Side-chain edits in a minibinder against a GIY-YIG domain-containing protein

The starting design is a helical minibinder of 83 residues that lays its second and third helices against the target, a GIY-YIG domain-containing protein from Flavobacteriales, or possibly one domain of it. Every structure and verdict on binding here is predicted from a model of the interface, not measured.

Target sequence: MKIKSSIKEDLEGSFVYLIFSRELLYIGETQKITFSRWIQHFYYKGTFYKKIENKGLKISEYLNDLNLISVELTEVRNDYSENRWKVITQAVEHAIHEELSCYRTNLMKNYYEKYYPYTDSFEIISDTSRTCPKSIPNKDWDYARNYASKILIEIYNYL

Starting design: HNKEEIKKEFREIFKKGKKEDDLLSAGQIVLKLMAEIVKKNPKLEKYAYKLKKLLIKIIVYAQDDNEEEVEKHLEQLVDILSQ

Backbone model:
Amino acid sequence: MKIKSSIKEDLEGSFVYLIFSRELLYIGETQKITFSRWIQHFYYKGTFYKKIENKGLKISEYLNDLNLISVELTEVRNDYSENRWKVITQAVEHAIHEELSCYRTNLMKNYYEKYYPYTDSFEIISDTSRTCPKSIPNKDWDYARNYASKILIEIYNYL
Amino acid sequence: HNKEEIKKEFREIFKKGKKEDDLLSAGQIVLKLMAEIVKKNPKLEKYAYKLKKLLIKIIVYAQDDNEEEVEKHLEQLVDILSQ
Repeated sequence: MKIKSSIKEDLEGSFVYLIFSRELLYIGETQKITFSRWIQHFYYKGTFYKKIENKGLKISEYLNDLNLISVELTEVRNDYSENRWKVITQAVEHAIHEELSCYRTNLMKNYYEKYYPYTDSFEIISDTSRTCPKSIPNKDWDYARNYASKILIEIYNYL
Repeated sequence: HNKEEIKKEFREIFKKGKKEDDLLSAGQIVLKLMAEIVKKNPKLEKYAYKLKKLLIKIIVYAQDDNEEEVEKHLEQLVDILSQ
């Protein structure tokens, strides 16, 4: 996996990305151009913008603490054939949501305590109800969950 | 490109995007232009994260009709790109 920070992002690839500020966390996936996905989130018809607005919050109040992280899932493209890249990326995205929603949130809790000492947890405002793979073998779920755990450790060490 | 030329070009892109209710396209165009500038001046790569955040701030403030904050953050963006 590679954490991406370059301004040049005309890249084909399998990515998971995080948008977080203060108490809020959004997790998504894409097969192309991670930063362009973030722009799509912040204009007034974008998913992140709408979720902030639906909570009665103002997105302008979150801009100063904004963090944008993308992770290229390089191993997924080596370990799977091209027709599986999207579904395995979506499985990894879902596995990250699972880990942050259960016992494994302690890893991200330690990260947030380092940067946000006033909070015990963050509120995940993304979901995978529409993107979660409905039928893949258990070995692919085992792969995705192991990969998700490694991603969260790597993000913790990066920050 | 000199600083004032870049600033004028970017301001026109955001102004057109706001008028046409298409700040998404405006942001994507400016992103590509910034990437070209950074490619020609690789020392600017260390500012990539800050440039991304400034672009997002400009889009949000433009949507909110906050011209003062748009101009402030556009000035910071162009200052970095013209180093």

On helix 2, binder Leu24 rests against target Ile39, Gln40 and Tyr43. Helix 3 runs from the target's N-terminal loop along a largely nonpolar surface, where binder Ile56 and Val60 both meet target Phe42. This design is the first reference, the running best on which each trial builds.

Trial 1 combines Leu24Phe and Lys52Leu, and computed binding goes up. Binder Phe24 keeps the leucine's partners. On helix 3, Lys52 had a salt bridge to target Glu9 and a hydrogen bond to the target backbone at Ser6. Leucine gives these up and settles among target Phe35, Trp38 and Leu68. Covering that hydrophobic patch may outweigh the polar losses, although neither edit is tested alone. Both enter the reference.

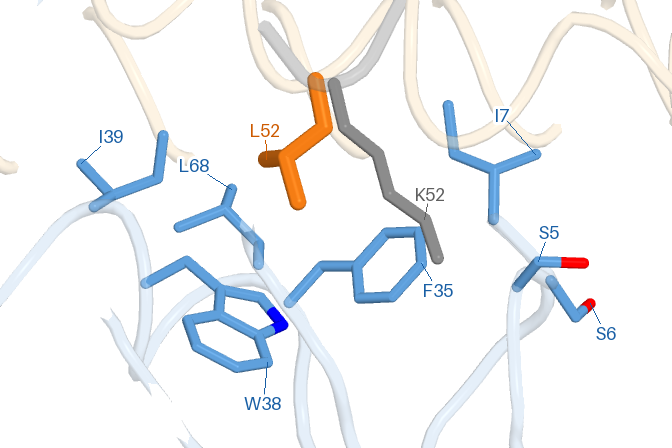
Lys52Leu near target Phe35, Trp38 and Leu68, with the old side chain gray, the new one orange and target residues blue. In every panel, a dashed line is a polar contact in that particular model; the description keeps to bonds found in a majority of the models.

In trial 2, Ala48Gly leaves the ranking about level. The helix 3 alanine only grazes target Ser5 and Ile7, and glycine's contacts are similarly faint, suggesting that the methyl group contributes little here. The edit is not kept.

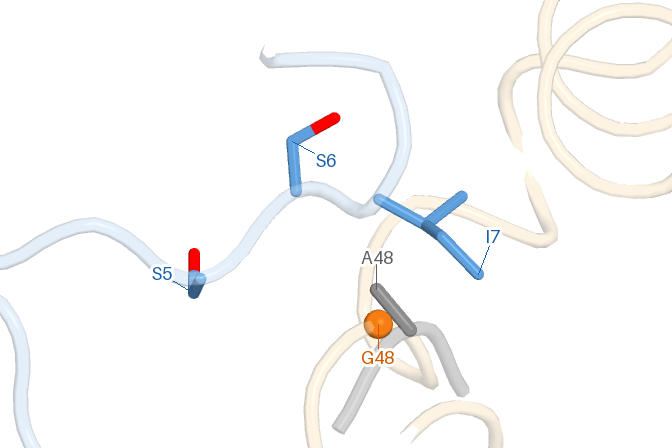
Ala48Gly beside target Ser5, Ser6 and Ile7.

Trial 3 pairs Ile56Phe with Tyr61His, and the design ranks far lower. Binder Ile56 lies against target Phe42 and Leu66, whereas phenylalanine reaches target Trp38, Ile39, Phe42 and Leu68, and binder Leu52 loses target Leu68. Histidine also loosens the tyrosine's contact with target Leu63. Crowding at one site or lost cover at the other could be responsible. The reference stands.

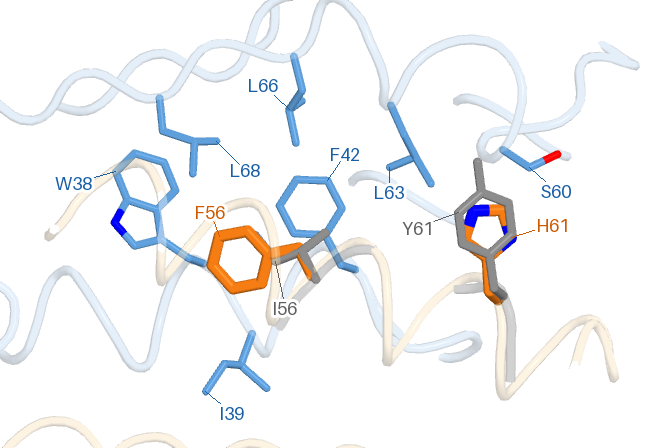
Ile56Phe and Tyr61His with target Trp38, Phe42, Leu63 and Leu68.

With Lys53Met, Lys57Ser and Asp64Phe, all on helix 3, trial 4 is less likely to bind, by the model. The binder loses hydrogen bonds from Lys53 to the backbone of target Leu66 and from Lys57 to target Asn64. The methionine lies against target Leu66 and Leu68, and the phenylalanine against target Ile59 and Ser60, but the serine scarcely reaches target Leu63. The added nonpolar contact apparently cannot replace the lysines, and all three edits are dropped.

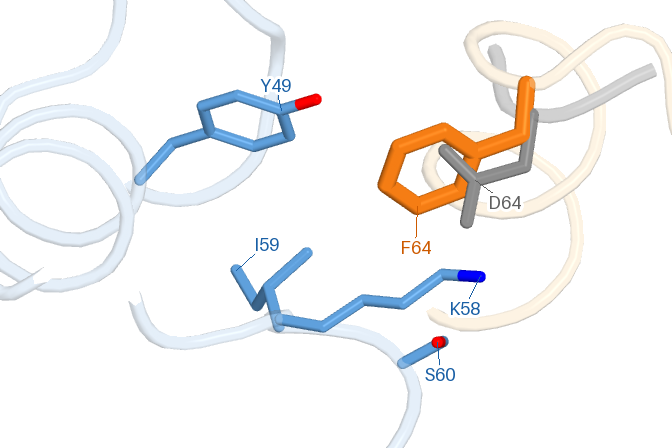
Asp64Phe near target Tyr49, Lys58, Ile59 and Ser60.

Trial 5 makes Tyr61Phe alone, and computed binding holds steady. The ring still covers target Leu63 and now meets target Ser60 too, so the hydroxyl seems dispensable. The reference keeps tyrosine.

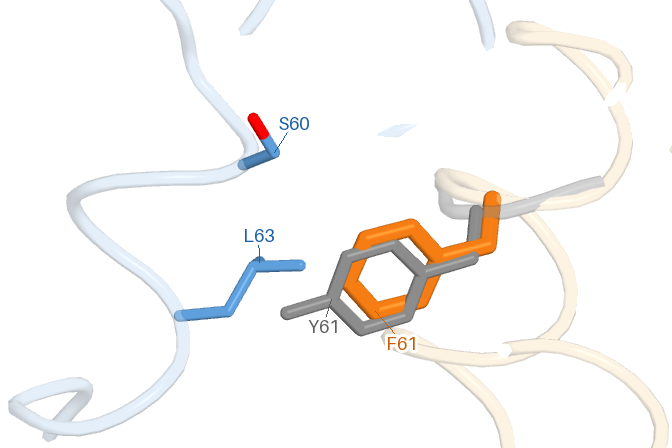
Tyr61Phe beside target Ser60 and Leu63.

Leu51Trp and Asp64Asn, in trial 6, rank about even with the reference. Both replace helix 3 residues that have little contact with the target. The tryptophan reaches target Ile7 and Phe35, and the asparagine hydrogen-bonds to target Tyr49, while binder Phe24 loses target Ile39. The contacts do not explain why these gains bring no benefit. Neither edit is retained.

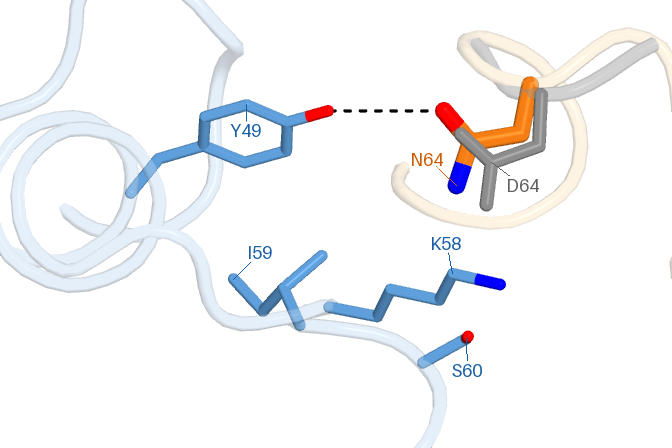
Asp64Asn with target Tyr49, Lys58, Ile59 and Ser60.

Trial 7 introduces Phe24Val, Ala35Ile and Val60Ser, and computed binding goes down. On helix 2, Val24 loses target Ile39, while Ile35 gains target Ile7. Binder Val60 had nestled against target Ile59, Ser60 and Leu63, but serine only brushes that region. A small polar group on this mostly hydrophobic patch is a plausible cause, though not an isolated one. The reference is unchanged.

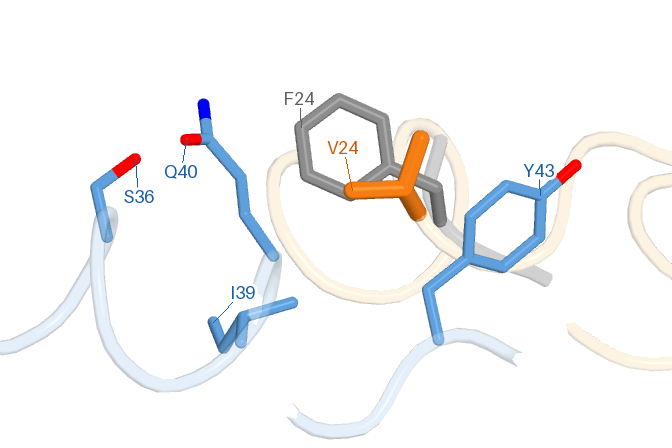
Phe24Val near target Ile39, Gln40 and Tyr43.

Trial 8, carrying Val38Pro, Tyr49Asp and Lys53Ala, is far less likely to bind, by the model. Proline loses the valine's contact with target Ile7 and may distort helix 2. Binder Tyr49 had leaned on target Ser5 and Leu68 and hydrogen-bonded to the target backbone at Lys4, whereas aspartate makes only glancing contacts. Alanine cannot supply the lysine's bond to the backbone of target Leu66. Any of these losses could matter, and the edits are discarded.

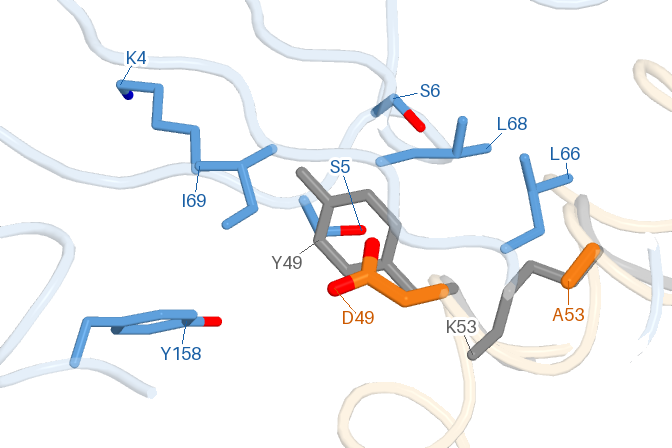
Tyr49Asp and Lys53Ala with target Lys4, Ser5, Leu66 and Leu68.

For Met34Leu, trial 9, the ranking hardly moves. The helix 2 methionine touches target Ile7 and the shorter leucine has no lasting contact, which suggests that this interaction is minor. Methionine stays.

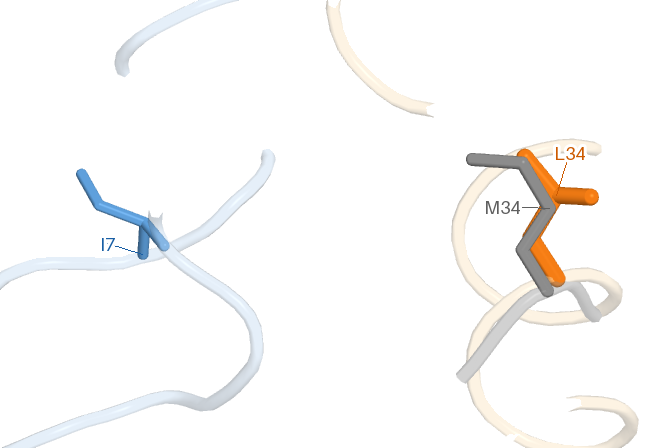
Met34Leu near target Ile7.

In trial 10, Ala35Ser and Val60Leu send computed binding sharply down. Binder position 35 only skims the target's N-terminal loop with either residue. Leu60 keeps target Ile59 and Leu63, loses target Ser60 and extends to target Phe42 and Tyr49. The longer side chain may fit poorly despite reaching new neighbours, although the serine could also weaken helix 2. Neither edit is kept.

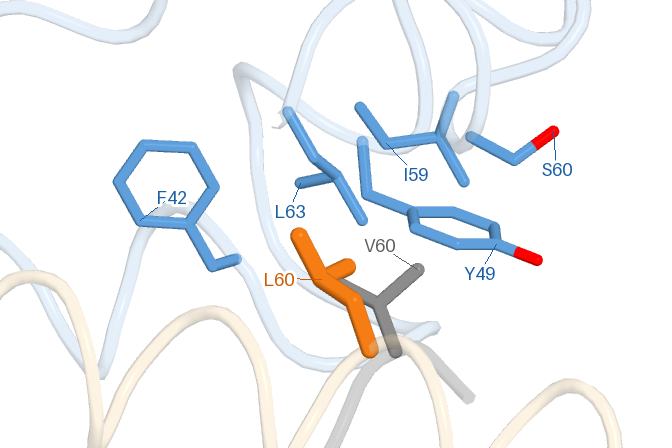
Val60Leu among target Phe42, Tyr49, Ile59 and Leu63.

Trial 11 applies Lys32Gly, Ile59Ala and Val60Ala, and ranks far lower. The model cannot place this binder reliably, so its new contacts are unknown. In the reference, binder Ile59 covers target Ile39 and Tyr43, and binder Val60 covers the patch around target Leu63. Alanines would shrink both hydrophobic contacts, while glycine, replacing a lysine with no stable target partner, could loosen helix 2. The reference stands.

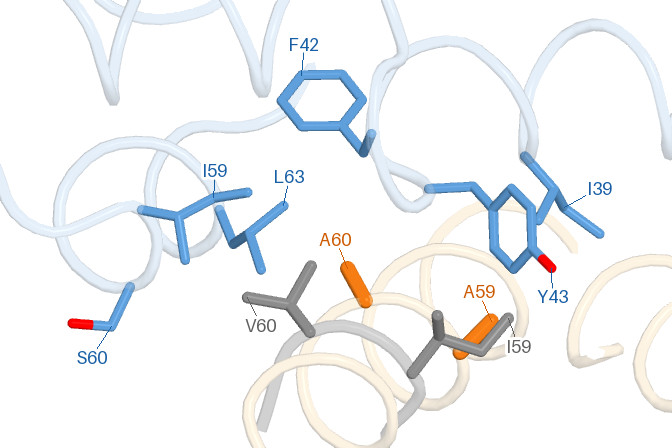
Val60Ala and Ile59Ala with target Ile39, Phe42, Tyr43 and Leu63.

Phe14Leu and Lys40Glu, in trial 12, leave computed binding essentially unchanged. These positions, on helices 1 and 2, have no persistent contact with the target before or after, which fits the result. The edits are not carried forward.

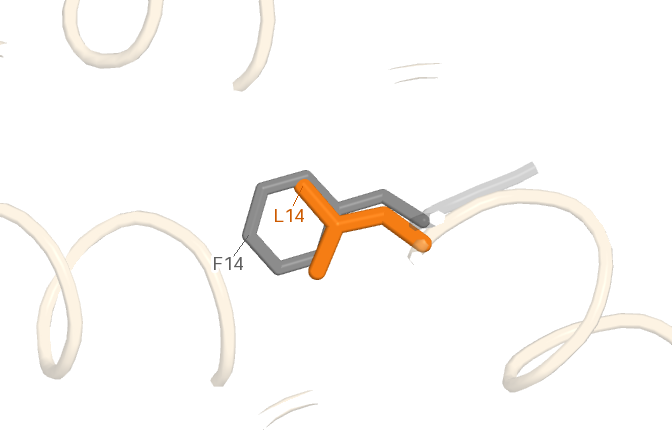
Phe14Leu, with no target residue close enough to be drawn.

Trial 13 makes Phe24Asp alone, and the design ranks higher. Aspartate gives up target Ile39 but stays against target Gln40 and Tyr43. Nearby, the backbone of binder Asp21 gains a hydrogen bond to target Tyr43, and binder Gln28 bonds to target Ser36. A small charged residue may suit this partly polar edge and let helix 2 settle. The contacts are only a partial explanation, however, since the same bonds appear separately in trials 2, 6 and 7 without a gain. Asp24 joins the reference.

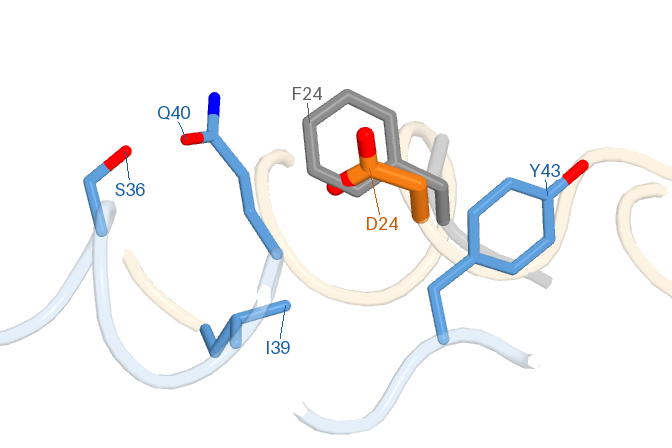
Phe24Asp beside target Ser36, Ile39, Gln40 and Tyr43.

Trial 14 joins Leu55Gly to Ile56Phe, and computed binding falls steeply. Glycine removes the leucine's contact with target Ile39 and may destabilize helix 3. Phenylalanine again leaves target Leu66 and reaches target Trp38, Ile39 and Leu68. Both designs carrying Phe56 fare badly, which suggests that the ring is too bulky, but it is never tested alone. Both edits are dropped.

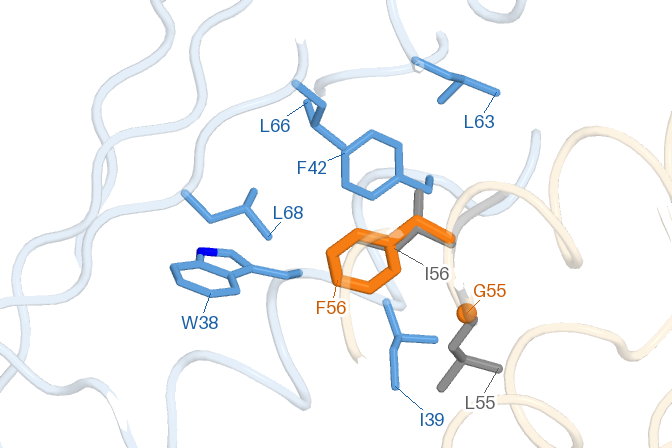
Ile56Phe and Leu55Gly with target Trp38, Ile39, Phe42 and Leu66.

With Phe10Leu, Glu45Gln and Leu52Ile, trial 15 is more likely to bind, by the model. Binder position 10, on helix 1, remains off the interface. Gln45, on helix 3, loses the glutamate's hydrogen bond to target Ser6 but still rests there and bonds to the backbone of target Ile7. Binder Ile52 keeps target Phe35, Trp38 and Ile39 while releasing target Leu68. Isoleucine may fit that patch better, but these contacts neither explain the gain nor assign it to one edit. All three are kept.

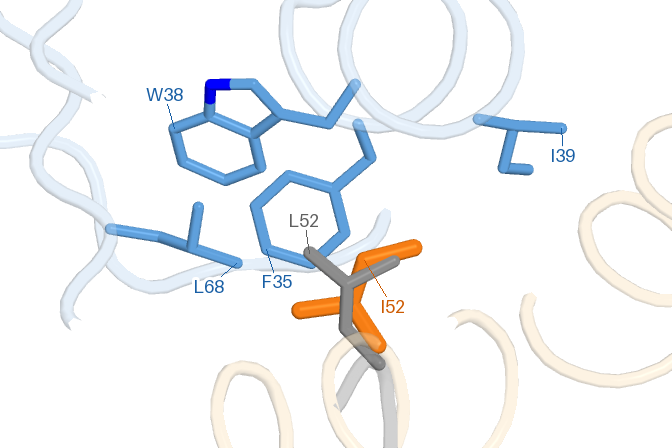
Leu52Ile among target Phe35, Trp38, Ile39 and Leu68.

The design from trial 15 is the best overall and ranks far higher than the start in predicted binding. Its net edits are Phe10Leu, Leu24Asp, Glu45Gln and Lys52Ile.

Final design: HNKEEIKKELREIFKKGKKEDDLDSAGQIVLKLMAEIVKKNPKLQKYAYKLIKLLIKIIVYAQDDNEEEVEKHLEQLVDILSQ

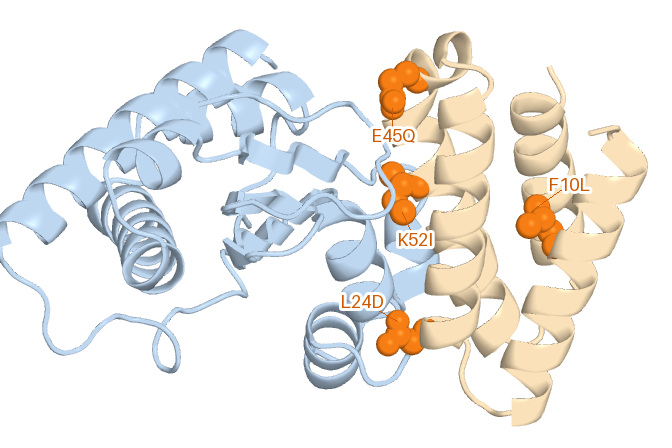
The final complex, with the target pale blue, the binder pale orange and side chains that differ from the start as orange spheres.

Against this target, the predictions favor a helix 3 with closely fitted aliphatic side chains: Ile52 against target Phe35, Trp38 and Ile39, Leu55 against target Ile39, Ile56 against target Phe42 and Leu66, and Val60 against target Phe42 and Leu63. Around this core, the favored binder keeps tyrosine at 49, tyrosine or phenylalanine at 61, and lysines at 53 and 57. Its edges are polar, with Asp24 beside target Gln40 and Tyr43, and hydrogen bonds from binder Asp21, Gln28, Gln45 and Gln63. On the evidence of combined edits, the predictions disfavor phenylalanine at binder position 56, a larger, smaller or polar replacement for Val60, glycine or proline at 32, 38 or 55 as tried here, and cutting back the binder's side chains at 49, 53, 57 or 59.